Q: The target is the peptidase M15A C-terminal domain-containing protein from Prevotellaceae.

Target sequence: MNRTINTIEKDFFLTPHFSLKEMTSSATATQLHITNCPNATQIARLKALCEHVLEPLRNRFGAIRITSGFRSERLNSALCANSLSQHTFGEAADIYVPNRERGLEMFHFICQHCTFDQLLLERKRKTPSFWLHVSYKSDRRYNRNMAVDLTDHYRDFK

Starting binder sequence: MSEPIREMLRDYLSSGAPPNPAKDEALLVLANPAAYSRAKIRRALRFFEEHPGEFSRSPRAHRLAIERLRRHL

This is the structural model for those sequences.
């Protein structure tokens, strides 16, 4: 069923290089027919994340691929994620990383040049893929700058 | 690092966990104990020992976390 009322009917740029549609797109939501529409508060949080983390990252490394941004509570549950996931608040994004070396460069850039809440570098089990998870709280006082690299144990990747 | 510990760290770092500096420190130390002083490792170990259900759905993951921290002392 097409639910045009509950889908994003207009795309627009949150920041110069990141659009609302890009930050809300989900293959899982499409496959499972789950509506994934942020409210105004969640959109404002996505804009802040893009402005303070994703745009600096994009300016340094060129185009980056967002694999997951905002997740509705229903989408988040379908992905078997924690019920309090920062993705459901509009505060987080997962970024495709082609290899560990590029992932470490992006990870260290964020640590050195951005304020952020949580940052995780991880490899998908049983695949050559990596991802970065990064979150930003729009009330800057609550950004913890917590960064964890979980890839040290995948040094044999070629 | 064992998969139960990785899952514990992954779950915490992707959540909107309430502010708790002692909990945050304990998890950062668990993730990379070699990067921290022995004093911080002991503090993290005490936190895990004193709060056995705080981080994990799995008692096994909790025991493995304690073992990992002890190995770095």
């Amino acid at each position: 069923m097409n639910r045009t009322i509950n889908t994003i009917e207009k795309d627009f740029f949150l920041t110069p290089h990141f659009s609302l549609k890009e930050m809300t797109s989900s293959a899982t939501a499409t496959q499972l027919h789950i509506t994934n529409c942020p409210n105004a508060t969640q959109i404002a949080r996505l804009k802040a994340l893009c402005e303070h983390v994703l745009e600096p990252l994009r300016n340094r490394f060129g185009a980056i691929r967002i694999t997951s941004g905002f997740r509705s509570e229903r989408l988040n549950s379908a992905l078997c994620a924690n019920s309090l996931s920062q993705h459901t608040f509009g505060e987080a994004a997962d970024i495709y990383v082609p290899n560990r070396e590029r992932g470490l460069e992006m990870f260290h850039f964020i640590c050195q040049h951005c304020t952020f809440d949580q940052l995780l570098l991880e490899r998908k089990r049983k695949t050559p893929s990596f991802w970065l998870h990064v979150s930003y709280k729009s009330d800057r006082r609550y950004n913890r700058n917590m960064a964890v690299d979980l890839t040290d144990h995948y040094r044999d990747f070629k | 690092m064992s998969e139960p510990i990785r899952e514990m760290l992954r779950d915490y770092l992707s959540s909107g966990a309430p502010p708790n500096p002692a909990k945050d420190e304990a998890l950062l130390v668990l993730a990379n104990p070699a990067a921290y002083s022995r004093a911080k490792i002991r503090r993290a170990l005490r936190f895990f020992e004193e709060h056995p259900g705080e981080f994990s759905r799995s008692p096994r993951a909790h025991r493995l976390a304690i073992e990992r921290l002890r190995r770095h002392l």

Every structure and outcome here comes from prediction rather than measurement.

The first trial puts alanine in place of the binder's Gly16. What happens?

A: Predicted affinity increases. This loop residue keeps its backbone hydrogen bond with the target's Leu84, and the added methyl group settles against Gln86 and Phe89, probably filling space that glycine leaves empty. The variant becomes the reference, the design that gets built on and compared against.

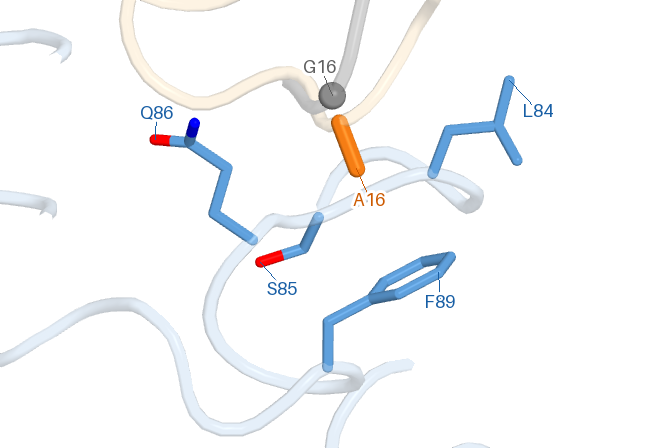
Alanine in place of Gly16, with the old residue gray, the new one orange and the target's Leu84, Gln86 and Phe89 blue. Dashes in these pictures mark polar contacts in a single prediction; the text follows the consensus of the predictions, so the two can differ.

Q: What about tryptophan in place of Arg10, in the binder's first helix?

A: The calculation strongly disfavors it. Tryptophan reaches the target's Trp131, His133 and Leu150, but gives up arginine's salt bridge with Glu122. The binder's Tyr12 and Leu13 also lose touch with the target's Met146. The new contacts apparently cannot repay these losses, so Arg10 stays.

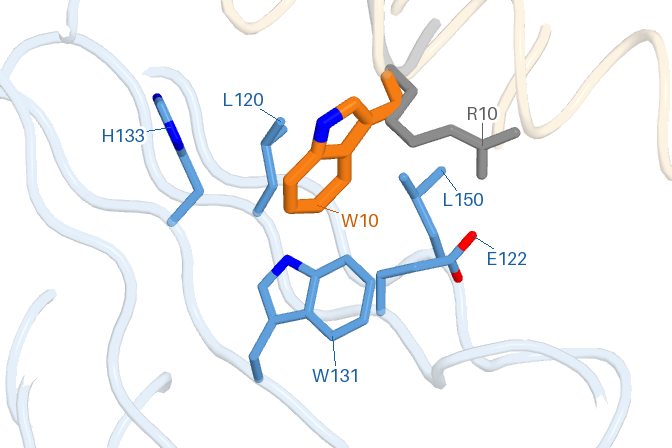
Tryptophan in place of Arg10, with target residues Leu120, Glu122, Trp131, His133 and Leu150.

Q: And methionine in place of Leu13, on the same helix?

A: It ranks higher and becomes the reference. Methionine retains leucine's contacts with the target's Gln118, Met146 and Val148 and adds Leu120, although the binder's Glu3 loses a salt bridge with the target's Arg125. A flexible, unbranched chain may fit this largely hydrophobic patch more comfortably.

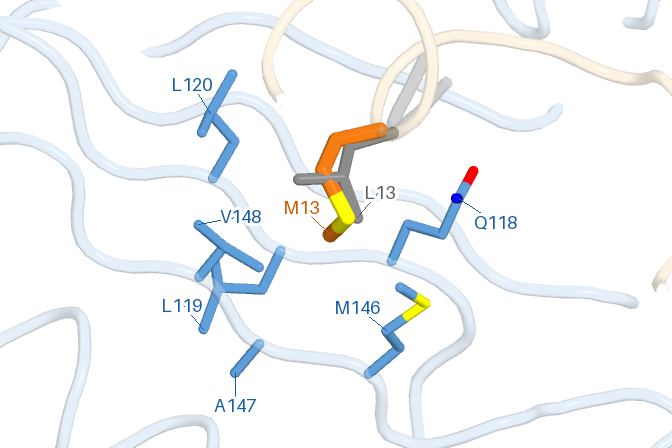
Methionine in place of Leu13, with target residues Gln118, Leu120, Met146 and Val148.

Q: How does tyrosine fare in place of the new Met13?

A: It is a far poorer predicted binder. Tyrosine meets the same target residues plus Ala147, and its backbone hydrogen-bonds to His133, so the contacts alone don't explain the drop. The rigid ring may be too bulky here. Met13 remains.

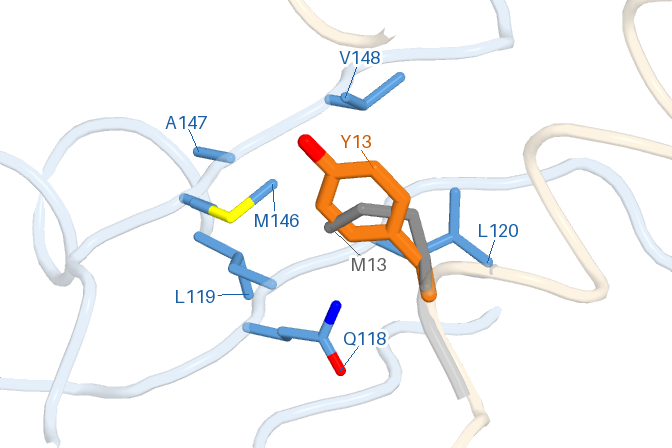
Tyrosine in place of Met13, with target residues Gln118, Leu120, Met146, Ala147 and Val148.

Q: What does serine do in place of the binder's Leu9?

A: Predicted affinity decreases sharply, and the leucine is kept. From the first helix, Leu9 rests against the target's Leu150, whereas the serine variant cannot be placed reliably on the target. A small polar group is presumably no replacement for that hydrophobic contact.

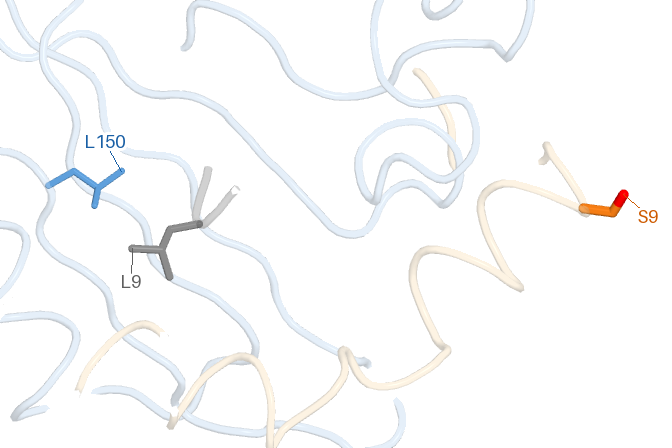
Serine in place of Leu9, laid onto the earlier design's pose, with the target's Leu150.

Q: And threonine in place of Ser15, in the binder's loop?

A: It ranks lower, so serine stays. Both only graze the target's Leu84, Gln86 and Gln118. With threonine, a faint contact with the target's Arg144 disappears, as does the one the binder's Pro19 makes with that arginine. Branching may shift the loop.

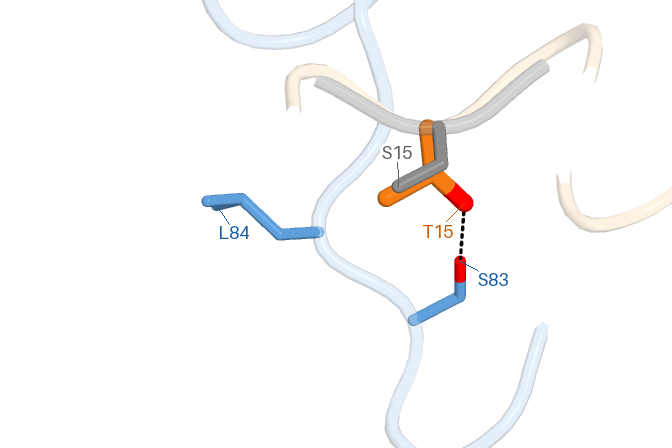
Threonine in place of Ser15, with target residues Ser83 and Leu84.

Q: In the binder's second helix, what comes of tryptophan in place of Leu28?

A: The variant underperforms badly in silico and is dropped. Leucine lies against the target's Met146, but with tryptophan no dependable binding arrangement emerges. Hydrophobicity alone seems insufficient, and the large ring may not fit.

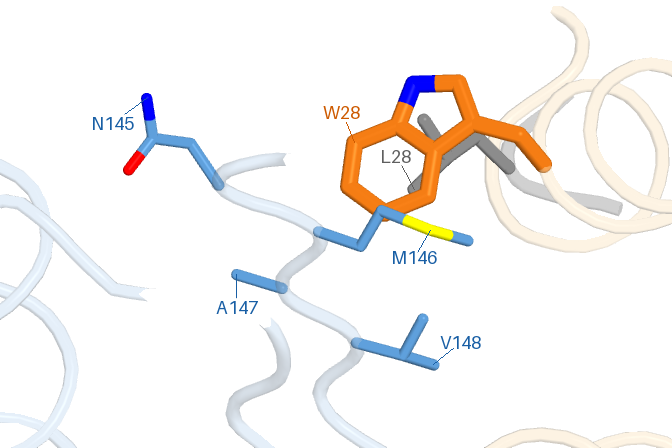
Tryptophan in place of Leu28, with target residues Asn145, Met146, Ala147 and Val148.

Q: What about threonine in place of the binder's Met13?

A: It ranks far below the reference, which keeps methionine. Threonine still touches the target's Val148 and makes a backbone hydrogen bond to Gln118, but no longer reaches Leu120 or Met146. The binder's Ala31 also loses the target's Val148. Although hydrogen bonds rearrange nearby, this short, polar side chain probably leaves the patch underfilled.

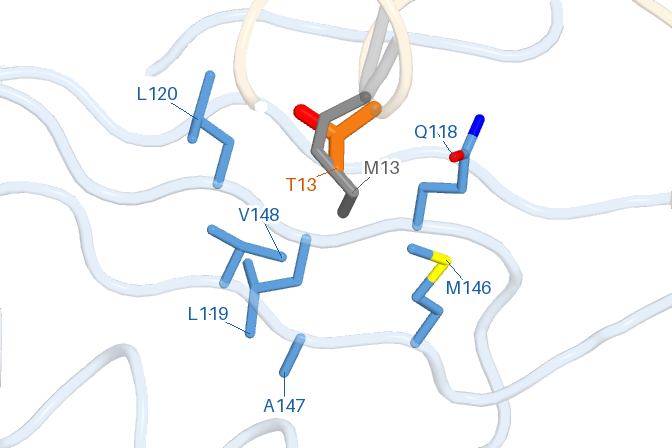
Threonine in place of Met13, with target residues Gln118, Leu120, Met146 and Val148.

Q: And leucine in place of the binder's Arg10?

A: Predicted affinity decreases, so arginine is retained. Leucine keeps contact with the target's Leu120 and adds Trp131 and Leu150, but cannot pair with Glu122. The binder's Glu3 regains its salt bridge, while its Ala31 loses the target's Val148. Leucine and tryptophan both trade charge for hydrophobic contact, which suggests the charge matters more.

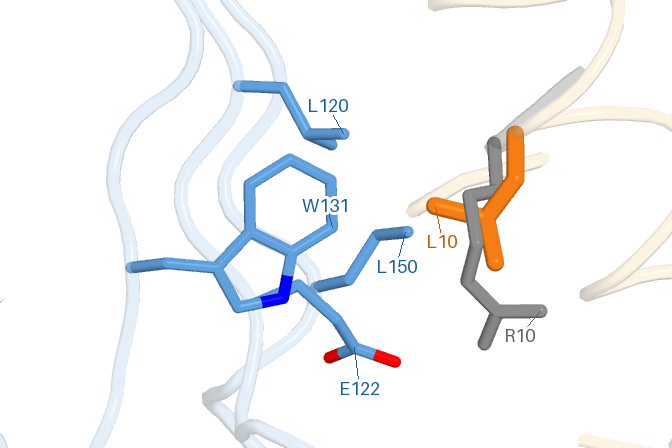
Leucine in place of Arg10, with target residues Leu120, Glu122, Trp131 and Leu150.

Q: How does glutamate do in place of Asp24, in the binder's second helix?

A: It is heavily disfavored by the calculation, and aspartate stays. Both acids form a salt bridge with the target's Arg144 and touch Met146, so the contacts leave the result unexplained. Glutamate's extra methylene may make the geometry less comfortable.

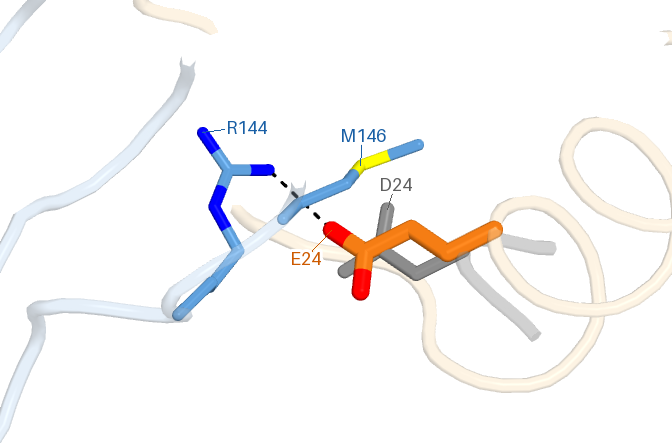
Glutamate in place of Asp24, with target residues Arg144 and Met146.

Q: And tyrosine in place of that same Asp24?

A: This ranks far lower too and is discarded. The prediction settles on no trustworthy complex. Tyrosine removes the charge that pairs with the target's Arg144 and adds considerable bulk, either of which could be responsible.

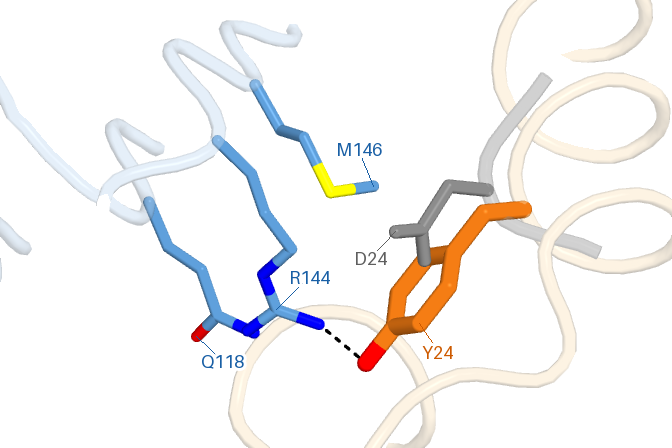
Tyrosine in place of Asp24, with target residues Gln118, Arg144 and Met146.

Q: What happens with valine in place of Ala31, further along that helix?

A: It outperforms the reference in silico and takes over that role. Like alanine, valine touches the target's Val148, and its extra methyl groups plausibly make a snugger hydrophobic fit. The binder's Arg10 also comes to lie against the target's Glu122, alongside their existing salt bridge.

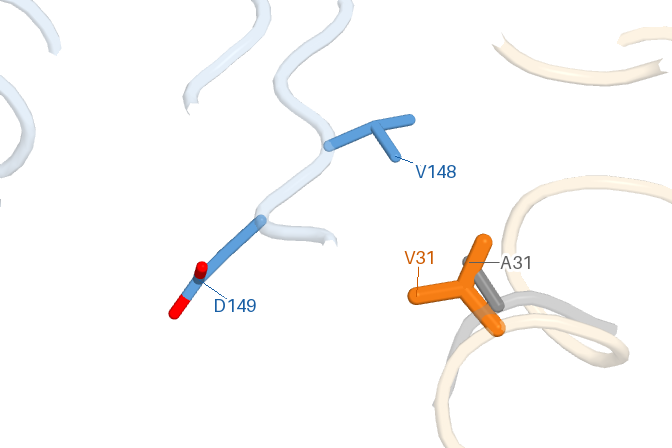
Valine in place of Ala31, with target residues Val148 and Asp149.

Q: With Val31 present, what about leucine in place of the binder's Met13?

A: It is a poorer predicted binder, so methionine stays. Leucine touches the same target residues, Gln118, Leu120, Met146 and Val148, but the binder's Leu9 loses contact with the target's Leu150. Methionine's advantage may therefore lie in how it seats the helix, rather than simply in reaching the target's Leu120.

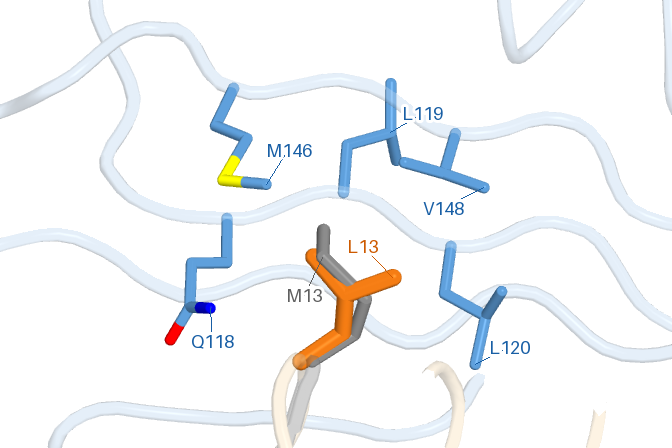
Leucine in place of Met13, with target residues Gln118, Leu120, Met146 and Val148.

Q: And glutamine in place of Leu27, in the binder's second helix?

A: The calculation disfavors it, and the reference stands. Either residue merely brushes the target's Met146, and the binder's Met13 even gains a backbone hydrogen bond to the target's Gln118. The contacts offer no explanation, though leucine might help support the binder's own fold.

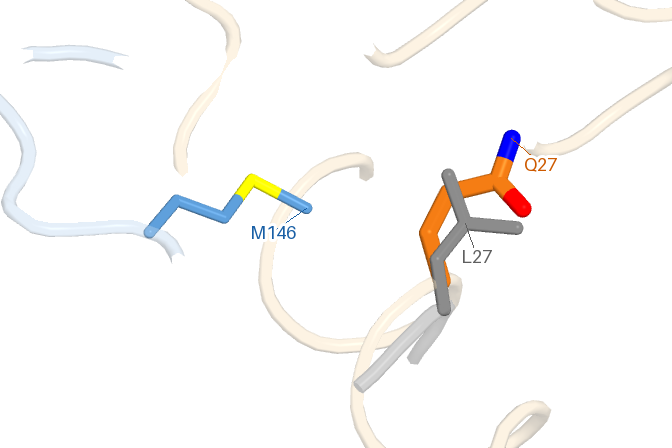
Glutamine in place of Leu27, with the target's Met146.

Q: What does threonine do in place of Ser14, at the end of the binder's first helix?

A: Predicted affinity is essentially unchanged, and serine is kept. The backbone hydrogen bond with the target's Gln86 persists, as might be expected of a bond that uses no side chain. Threonine adds contact with the target's His133, to no evident benefit.

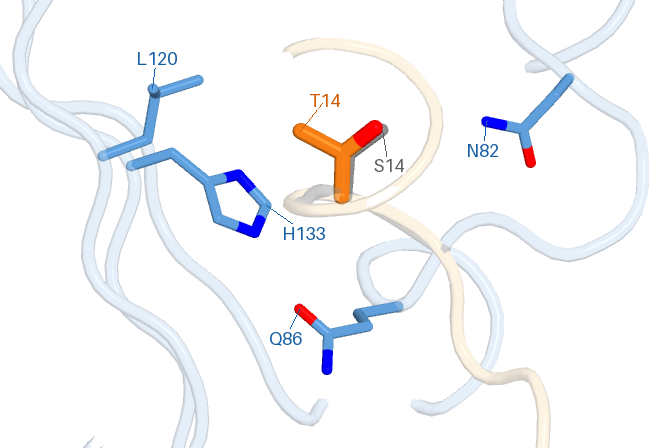
Threonine in place of Ser14, with target residues Asn82, Gln86, Leu120 and His133.

Q: How about glutamine in place of Ala17, in the binder's loop?

A: It ranks about level with the reference, which keeps alanine. A glancing contact with the target's Leu84 gives way to an equally light one with Arg144, suggesting that this side chain contributes little.

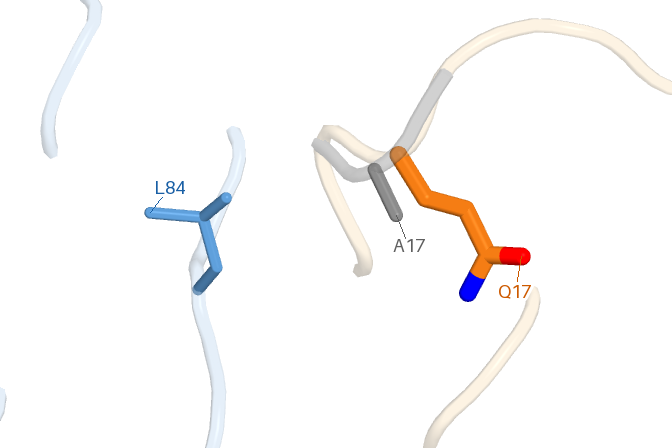
Glutamine in place of Ala17, with the target's Leu84.

Q: And asparagine in place of the binder's Ser14?

A: It underperforms in silico and is not adopted. Asparagine preserves the backbone bond with the target's Gln86, and both touches and hydrogen-bonds to His133. However, the binder's Arg10 no longer lies as closely against the target's Glu122. The position may accommodate a small hydroxyl side chain more easily than an amide.

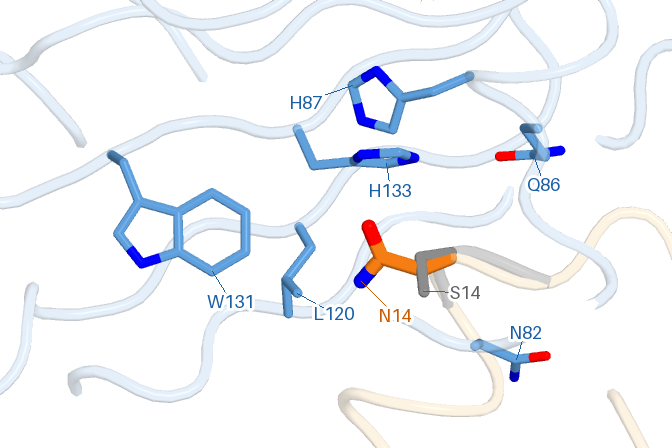
Asparagine in place of Ser14, with target residues Asn82, Gln86, Trp131 and His133.

Q: What comes of proline in place of the binder's Asp24?

A: Predicted affinity decreases steeply, with no credible placement on the target, so aspartate remains. Proline cannot form the salt bridge with the target's Arg144 and may distort the helix. Together with glutamate and tyrosine, it suggests that both charge and shape count here.

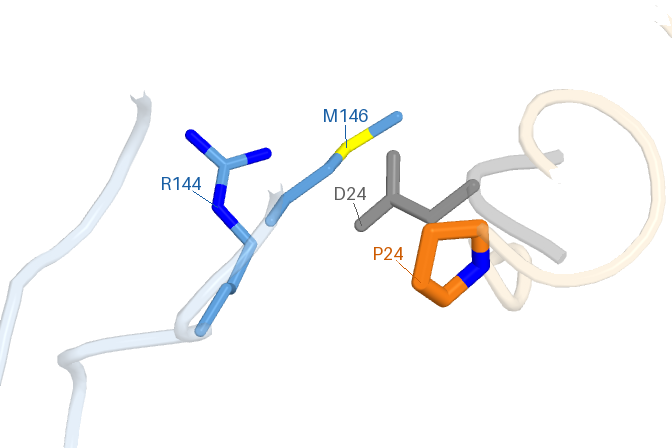
Proline in place of Asp24, laid onto the earlier design's pose, with target residues Arg144 and Met146.

Q: And asparagine in place of the binder's Leu28?

A: It is a much poorer predicted binder and is set aside. Its position on the target is uncertain, and a polar amide probably cannot replace leucine against the target's Met146. Given the tryptophan result, this spot seems to need a hydrophobic side chain of moderate size.

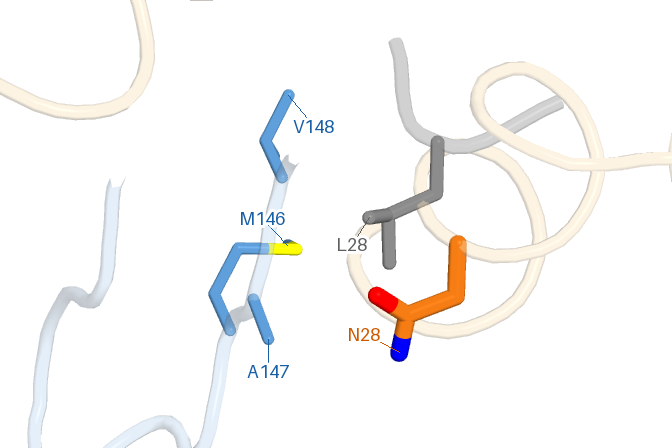
Asparagine in place of Leu28, with target residues Met146, Ala147 and Val148.

Q: Which design is best overall?

A: The one carrying the substitutions to Met13, Ala16 and Val31. It ranks far above the start, and its interface is predicted with confidence.

Final binder sequence: MSEPIREMLRDYMSSAAPPNPAKDEALLVLVNPAAYSRAKIRRALRFFEEHPGEFSRSPRAHRLAIERLRRHL

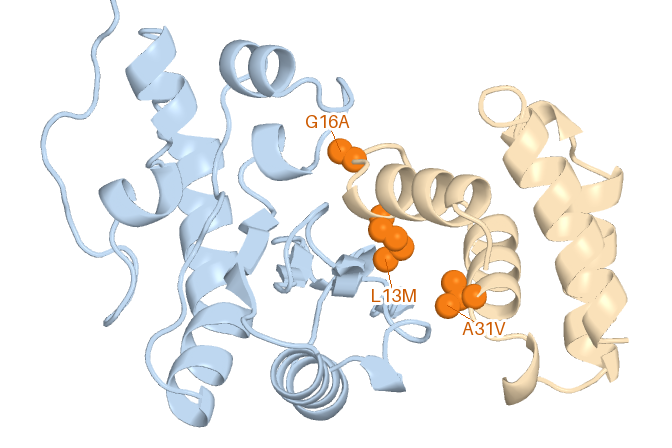
The whole final complex, with the target pale blue, the binder pale orange and the side chains that differ from the start as orange spheres.

Q: What does this target want from a binder?

A: The predictions favor well-fitted hydrophobic side chains over the target's Leu120, Met146, Val148 and Leu150. On the binder, that means methionine at 13, leucine at 9 and 28, and valine at 31. They also favor salt bridges from the binder's Arg10 to the target's Glu122, which the untested binder residue Arg6 shares, and from the binder's Asp24 to the target's Arg144.

Around the binder's loop, small residues are favored: serine or threonine at 14, serine at 15 and alanine at 16, with the backbone at 14 and 16 bonding to the target's Gln86 and Leu84. Position 17 tolerates glutamine.

The calculations argue against large aromatics at binder positions 10, 13, 24 and 28, polar replacements at 9, 13, 27 and 28, and removing the charge at 10 or 24. Even lengthening Asp24 to glutamate carries a heavy predicted cost, so preserving fit appears to matter more than adding contacts.